# Shaping a minibinder against a stress-response A/B barrel protein

The target is a stress-response A/B barrel domain-containing protein from the plant order Caryophyllales, or possibly one domain of it. Its binding site combines a helical surface with neighbouring strands and loops. The binder is a helical miniprotein of 64 residues.

Target sequence: MSTTTIEHIVLFNIKPTATTTQLSTMLTSLNSLTTLPMVLHLSAGKLHKNRSSSFSFTHILHSRYRTKQHLADYSSHPDHLSAVRTTVLPICDDLIAVDWVAENLDGPIGVNPGSAIRVQLIKLKQDVEEEKKGEVIQVISGLKGSFSGIEQLTVGENFSPERAKGFQICSIGVFGGIHELDSLELNSEIGNKKDKVRDSIDSLVIVDYVVPLSPSNRSG

Starting binder: MTDKELREEIVREYHAETGYDKSFLRYELGSPLSQAAEHGITKREAARRYVKIFKKALKEADAR

This is the structural model for those sequences.
């Protein structure tokens, strides 16, 4: 029986004037939310790399839930609301938030410390047919089979458009570490498969994040 | 009135009522307002329900 999982990603553009204390407080507060019972996985920290030309994202939160209702319960939880209002938004210039369903998560729900993740957000050109959206998702789904360094891959259509800035297709690739992730860039089969859908893409966000070995040491 | 204009009016009204920053209200109401039609309710009704939840939850957090 396949496991259904809800992926939640927030990408933050944190003010360059934020103090070390403000950053530490934000990350500690966000990471403490992993103790909430509906949260199956949560990691927040500084991005390893932002490969996007259009956005100045600096930090990420990634979390996972069993159901859309559990995500809603997290979102309305007092600890989450307090963390967002008092520690995040005062130092955040901009953000993107996306949610998607991972129908067939292969492997563990938790992403281990030291693992690297690549998040991709895709906005298709306005004149692209609905069938092309399915083709793009299928191409991305197939990338795991093309590169054994991808330990886990989720992809789906965003179901929370209000904070997504028009991004429609979301994916996470999980790697054993940053070196495995970096070797993806050298894989010509991956590049060739991505080329099949490149003409349909209006905008692309790619960010890389390494899950910290120690949550207390996440501020830069 | 466009959806964008309605959402901003809702944010202004609840900012005035609650004192919560507009940025917080925009962030936390985003999904509820986007999903209102799927739940068979208006955006104003969705906002009313979630701001009530926010007020209760933040009061509980402050009491700790």
């Amino acid at each position: 029986m396949s496991t259904t999982t809800i992926e939640h990603i927030v990408l933050f553009n944190i003010k360059p004037t934020a103090t070390t204390t403000q950053l530490s407080t934000m990350l500690t507060s966000l990471n403490s939310l992993t103790t909430l019972p509906m949260v199956l996985h949560l990691s927040a920290g500084k991005l390893h790399k932002n490969r996007s030309s259009s956005f100045s994202f600096t930090h990420i939160l990634h979390s996972r839930y069993r159901t859309k209702q559990h995500l809603a319960d997290y979102s309305s939880h007092p600890d989450h609301l307090s963390a967002v209002r008092t520690t995040v938004l005062p130092i955040c210039d901009d953000l993107i938030a996306v949610d998607w369903v991972a129908e067939n998560l292969d492997g563990p729900i938790g992403v281990n410390p030291g693992s690297a993740i690549r998040v991709q957000l895709i906005k298709l050109k306005q004149d692209v047919e609905e069938e092309k959206k399915g083709e793009v998702i299928q191409v991305i789904s197939g990338l795991k089979g093309s590169f054994s360094g991808i330990e886990q891959l989720t992809v789906g259509e965003n179901f929370s458009p209000e904070r997504a800035k028009g991004f429609q297709i979301c994916s996470i690739g999980v790697f054993g570490g940053i070196h495995e992730l970096d070797s993806l860039e050298l894989n010509s089969e991956i590049g060739n498969k991505k080329d099949k859908v490149r003409d349909s893409i209006d905008s692309l966000v790619i960010v890389d994040y390494v899950v910290p070995l120690s949550p207390s040491n996440r501020s830069g | 009135m466009t959806d964008k204009e309605l959402r901003e009016e809702i944010v202004r009204e609840y900012h005035a009522e609650t004192g919560y920053d507009k940025s917080f209200l925009r962030y936390e109401l985003g999904s509820p307002l986007s999903q209102a039609a799927e739940h068979g309710i208006t955006k104003r009704e969705a906002a009313r329900r979630y701001v009530k939840i926010f007020k209760k939850a933040l009061k509980e957090a402050d009491a700790r």

All structures and binding effects described here come from computation, not from measurement in a laboratory. Each variant is made from the best design so far, called the reference, and compared with it.

## Around the target's helical surface

What happens with tyrosine in place of the binder's Phe24, which rests against target Leu81, Val84, Arg85 and Leu89? The modelled interface deteriorates sharply, and the variant has no reliable placement. Tyrosine adds only a hydroxyl, which suggests that this largely nonpolar patch tolerates extra polarity or length poorly.

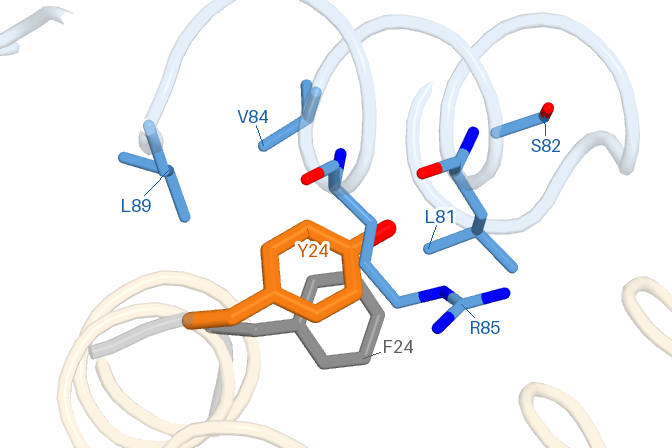
Tyrosine (orange) in place of Phe24 (gray), laid onto the reference pose, with target Leu81, Val84, Arg85 and Leu89 in blue. Only one of the repeated predictions is pictured each time, with dashes for its possible hydrogen bonds; only those that persist from model to model count as bonds in the text.

How does tryptophan fare in place of Leu58, which touches target Leu81 from the binder's third helix? It is predicted to impair binding severely. No trustworthy pose emerges, perhaps because the double ring needs more room than leucine leaves.

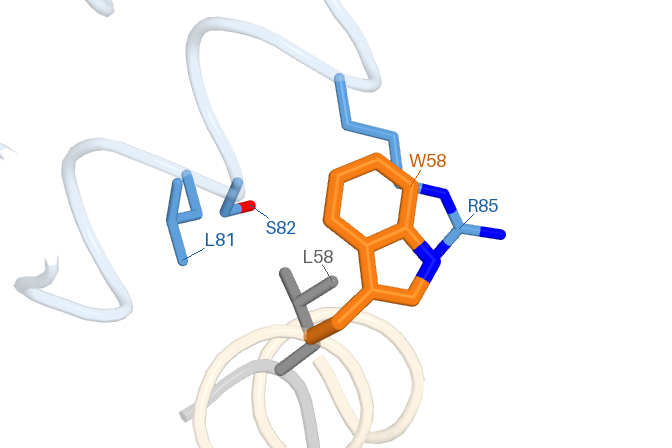
Tryptophan in place of Leu58, near target Leu81, Ser82 and Arg85.

What about glutamate in place of Phe24, whose target partners include the positive Arg85 as well as Leu81, Val84 and Leu89? This variant is far less likely to bind, by the model, and its position is uncertain. Burying a charge among nonpolar groups probably costs more than any attraction to Arg85 repays.

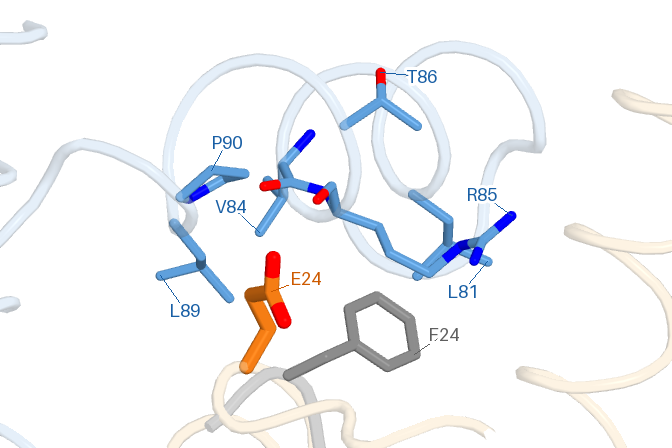
Glutamate in place of Phe24, overlaid on the reference pose beside target Leu81, Val84, Arg85 and Leu89.

The binder's Glu28 also lies against target Leu81, so what does lysine in its place do? The mutation is expected to reduce affinity greatly, and the model cannot settle on a complex. Charge reversal may matter, but a contact with uncharged leucine does not explain the result.

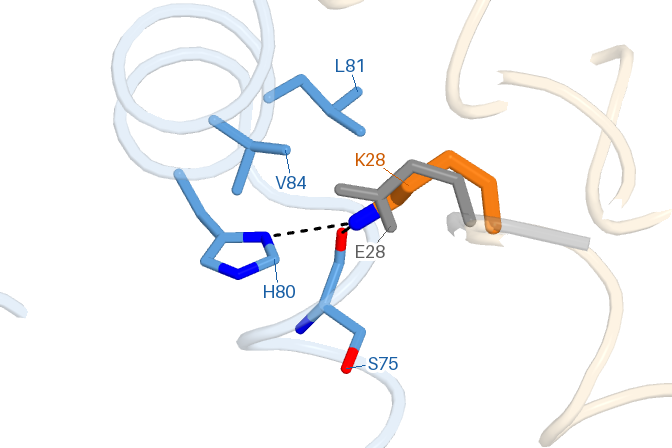
Lysine in place of Glu28, with target Ser75, His80, Leu81 and Val84.

Does aspartate suit the third helix in place of Ala57, which sits against target Pro78? It is predicted to diminish binding drastically, leaving no dependable pose. A methyl group can nestle against a proline ring, whereas a carboxylate would probably have to shed water without gaining a partner.

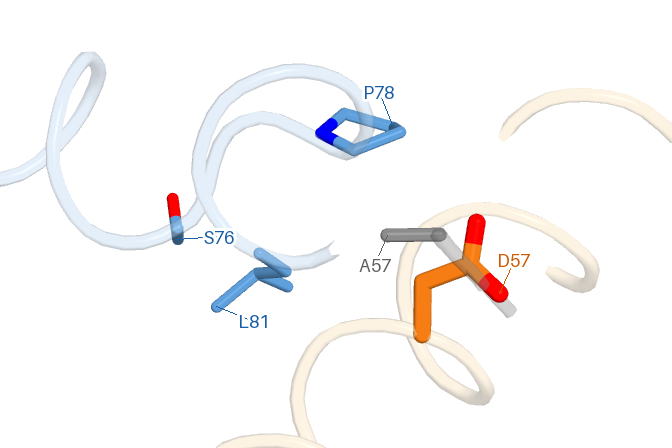
Aspartate in place of Ala57, with target Ser76, Pro78 and Leu81.

## Acidic side chains and the loop around Glu162

What follows from isoleucine in place of Arg64, the binder's terminal residue, which forms a salt bridge with target Asp79? The modelled interface deteriorates badly, and the binding arrangement becomes unclear. Isoleucine cannot pair with an acid, so the missing charge is a plausible cause.

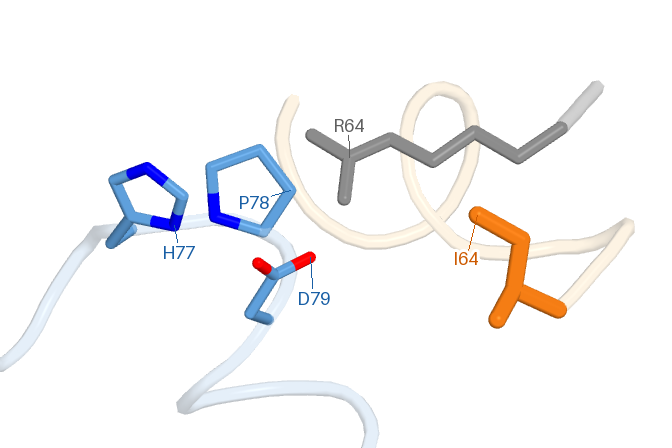
Isoleucine in place of Arg64, superimposed on the reference pose near target His77, Pro78 and Asp79.

And alanine in place of Arg7, which reaches from the first helix to lie against target Glu162 and pair with its charge? A large reduction in affinity is expected. The model offers no firm pose, presumably because alanine has neither the reach nor the charge to hold Glu162.

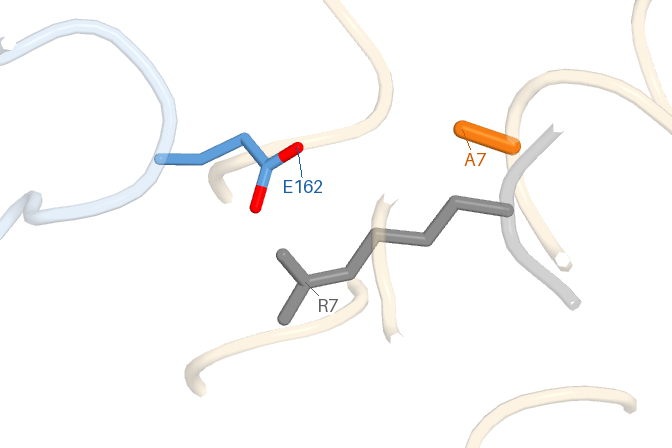
Alanine in place of Arg7, laid onto the reference pose beside target Glu162.

What does methionine do in place of Ser31, a second-helix residue that only grazes target Ser160 and Arg163? It is predicted to impair binding, though less severely than the preceding mutations. With no reliable pose to inspect, one can only suggest that its long, flexible chain fits this spot poorly.

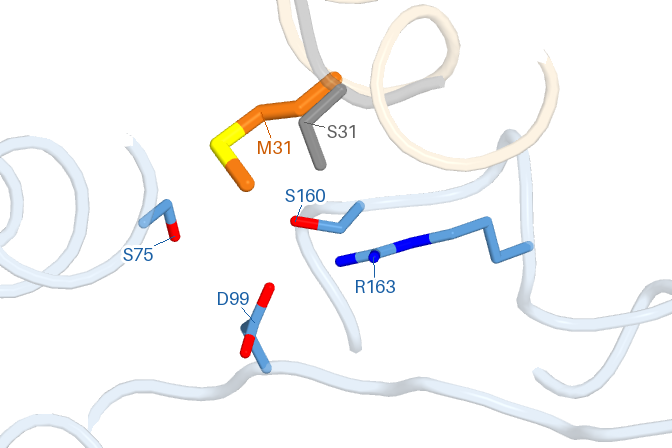
Methionine in place of Ser31, overlaid on the reference pose with target Ser75, Asp99, Ser160 and Arg163.

## Along the binder's second helix

How does leucine behave in place of Phe24, against target Leu81, Val84, Arg85 and Leu89? Predicted binding is essentially unchanged, and the reference keeps phenylalanine. Leucine holds Val84, Arg85 and Leu89, although neither it nor binder Leu58 now packs against Leu81. Elsewhere, binder Asp3 meets target Glu162, and binder Tyr27 shifts its hydrogen bond from the backbone of target Arg163 to the side chain. Nonpolar bulk seems to matter more at position 24 than aromaticity.

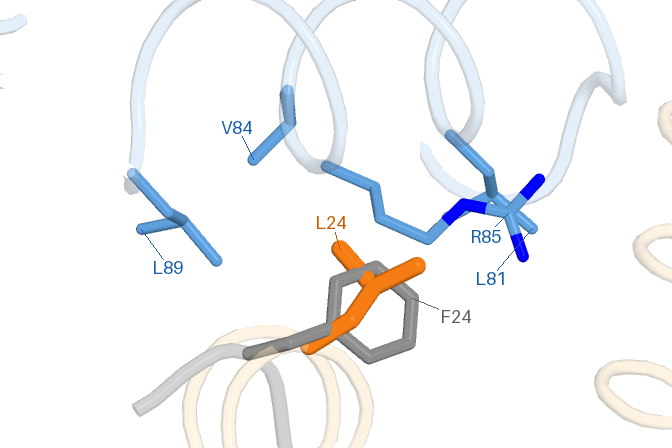
Leucine in place of Phe24, with target Leu81, Val84, Arg85 and Leu89.

What comes of histidine in place of Gly30, which just brushes target Glu162? By the model, the variant is much less likely to bind, and it cannot be placed with confidence. Glycine's lack of a side chain may be what lets the target loop come close.

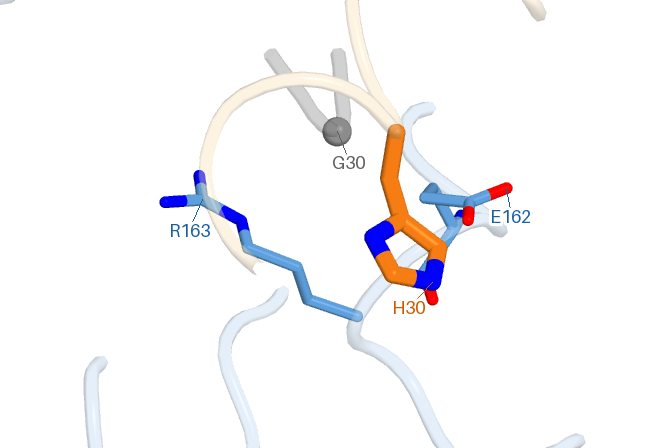
Histidine in place of Gly30, superimposed on the reference pose near target Glu162 and Arg163.

Can serine serve in place of Phe24, on the patch formed by target Leu81, Val84, Arg85 and Leu89? The mutation is predicted to diminish binding greatly, and no convincing complex results. Small and polar, serine probably cannot cover the surface that phenylalanine and leucine do.

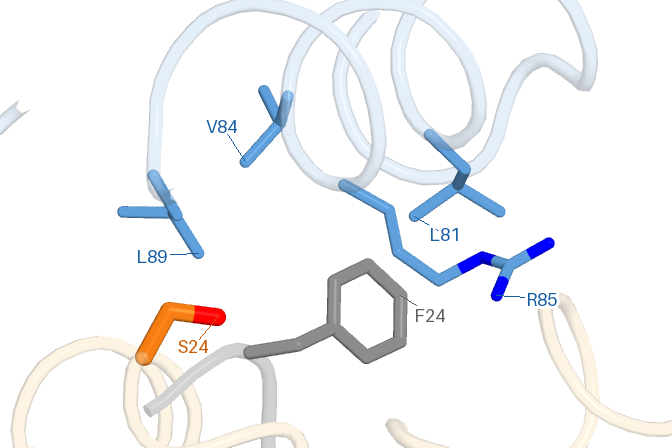
Serine in place of Phe24, laid onto the reference pose with target Leu81, Val84, Arg85 and Leu89.

What about arginine in place of the adjacent Ser23, which scarcely reaches target Leu89? The modelled interface improves, and this variant becomes the reference. Arg23 forms hydrogen bonds to the backbone of target Leu89 and Cys92. Its length likely carries hydrogen-bond donors to carbonyl oxygens beyond serine's reach.

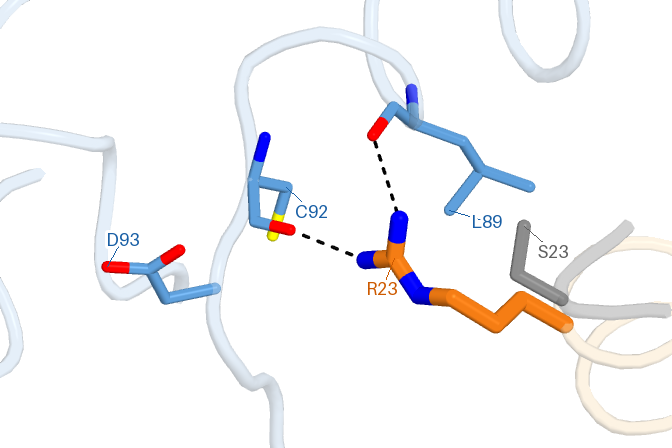
Arginine in place of Ser23, with target Leu89, Cys92 and Asp93.

## The target's loops

In this reference, Lys43 on the binder's third helix forms a salt bridge with target Glu162. What happens with asparagine in its place? It is expected to reduce affinity steeply, and the pose becomes unreliable. The short, neutral amide cannot keep the bridge, which suggests that Glu162 is best met by Lys43 and Arg7 together.

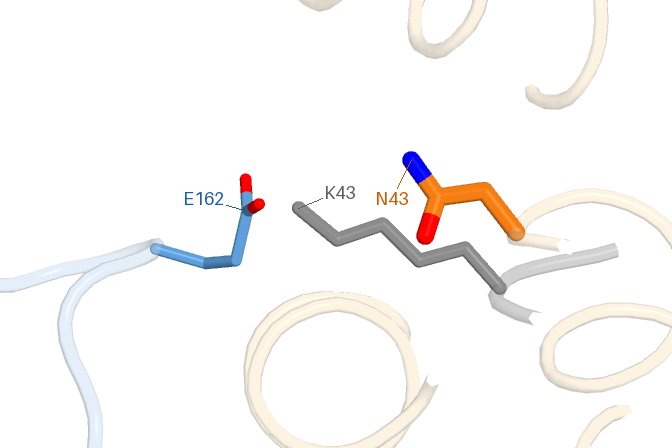
Asparagine in place of Lys43, beside target Glu162.

How does serine fare in place of Gly30, now in faint contact with target Glu162 and Arg163? The modelled interface deteriorates. Ser30 presses against Glu162, while binder Arg7 and Tyr27 lose their hydrogen bonds to that loop's backbone and Phe24 loses target Leu81. New contacts from Tyr27 to the Arg163 side chain and from Leu58 to target Ser82 apparently do not compensate. Even a small side chain here may nudge the binder out of position.

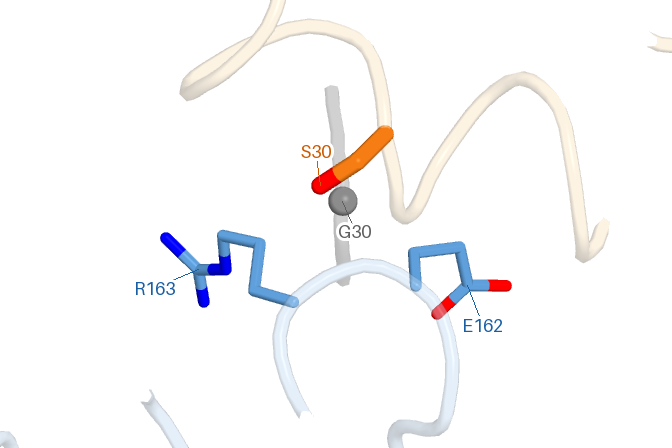
Serine in place of Gly30, with target Glu162 and Arg163.

What does asparagine do in place of Arg23, which hydrogen-bonds to the backbone of target Leu89 and Cys92? It is predicted to impair binding, so arginine stays. Asn23 merely skims Leu89, much as serine does, suggesting that polarity without reach is not enough.

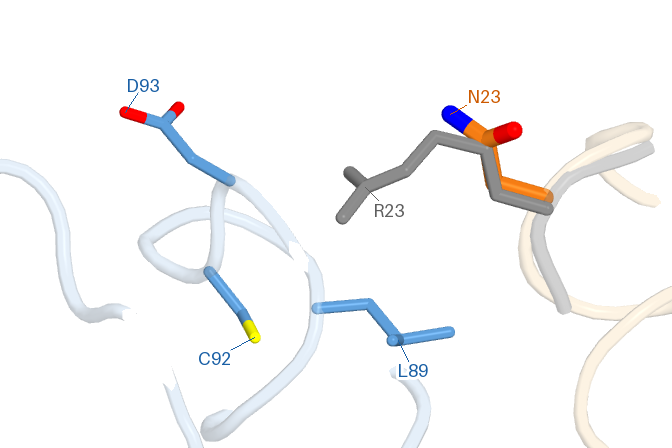
Asparagine in place of Arg23, with target Leu89, Cys92 and Asp93.

## Between Lys68 and the Glu162 loop

What follows from arginine in place of Gln35, which rests on target Phe159 from the second helix? The mutation is predicted to boost binding and joins Arg23 in the reference. Arg35 keeps Phe159 and also lies against target Lys68. That brings two positive charges close together, so the added packing presumably outweighs the repulsion.

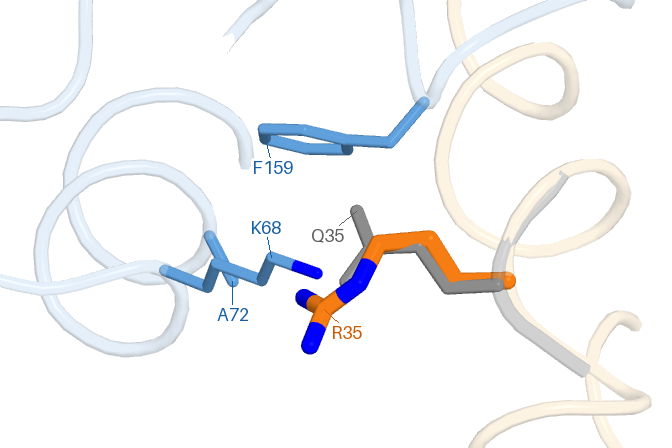
Arginine in place of Gln35, with target Lys68, Ala72 and Phe159.

Can histidine serve in place of Arg7, which here holds target Glu162 by both a salt bridge and a backbone hydrogen bond? The variant is far less likely to bind, by the model. His7 still touches Glu162 and hydrogen-bonds to it, but the bridge and the backbone bond are gone. Shorter and mostly uncharged, histidine seems to lack the same qualities as alanine.

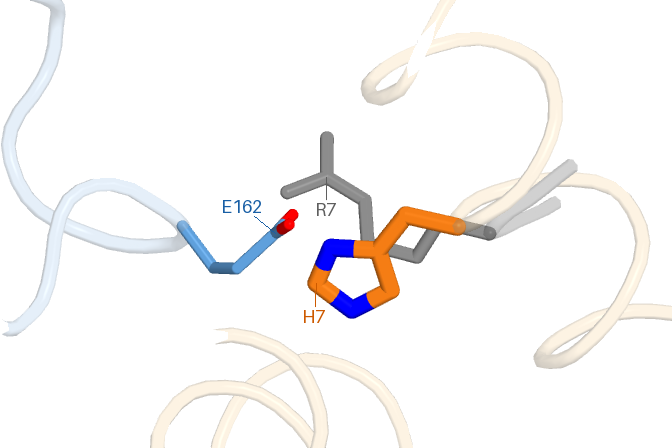
Histidine in place of Arg7, beside target Glu162.

What happens with leucine in place of Ser31, which in this reference only brushes target Arg163? It is expected to enhance affinity greatly, and the variant becomes the reference. Leu31 settles against target Leu71, probably burying nonpolar surface that serine leaves unused. Its branched shape may fit better than methionine's longer chain, although the methionine variant lacks Arg23 and Arg35, so the comparison is imperfect.

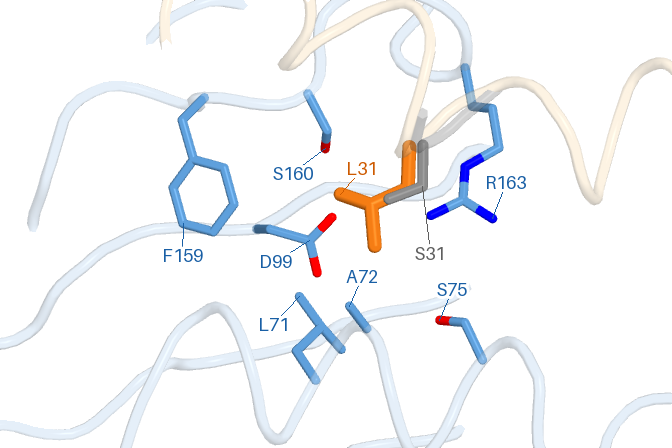
Leucine in place of Ser31, with target Leu71, Ala72, Ser75, Phe159 and Arg163.

## The whole interface

The best design overall carries arginine in place of Ser23, leucine in place of Ser31 and arginine in place of Gln35. It is predicted to bind far better than the starting binder, and its interface is modelled with confidence.

Final binder: MTDKELREEIVREYHAETGYDKRFLRYELGLPLSRAAEHGITKREAARRYVKIFKKALKEADAR

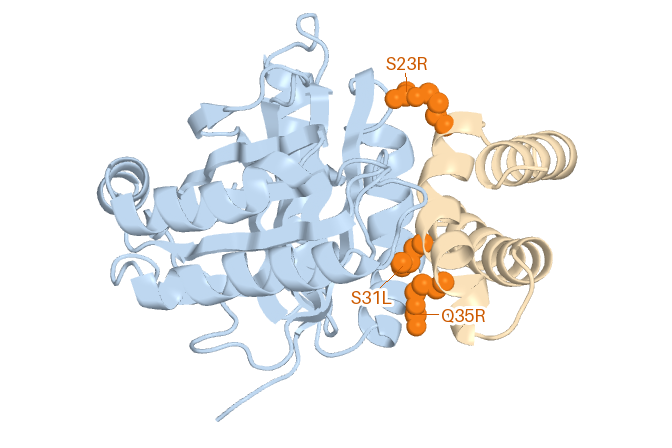
The final complex, with the target pale blue, the binder pale orange and the side chains that differ from the start as orange spheres.

The predictions favor a nonpolar centre on the binder's second helix. Position 24 takes phenylalanine or leucine against the target patch around Val84 and Leu89, and position 31 takes leucine against target Leu71. Between them, Tyr27 touches target Val84, Leu95 and Arg163, though no variant tests it. On the third helix, the model prefers a small Ala57 against target Pro78 and a moderately sized Leu58 against Leu81.

Around this centre, the predictions favor long, positive side chains: Arg7 and Lys43 for target Glu162, Arg23 for the backbone of target Leu89 and Cys92, and Arg35 against target Phe159 and Lys68. They also favor keeping Arg64, although its bridge to target Asp79 does not appear in the final complex.

By the model, the things to avoid are polar groups at position 24, a side chain at Gly30, charge reversal at Glu28, methionine at 31, an acid at 57, a bulky ring at 58, and shorter, neutral replacements at 7, 23 and 43.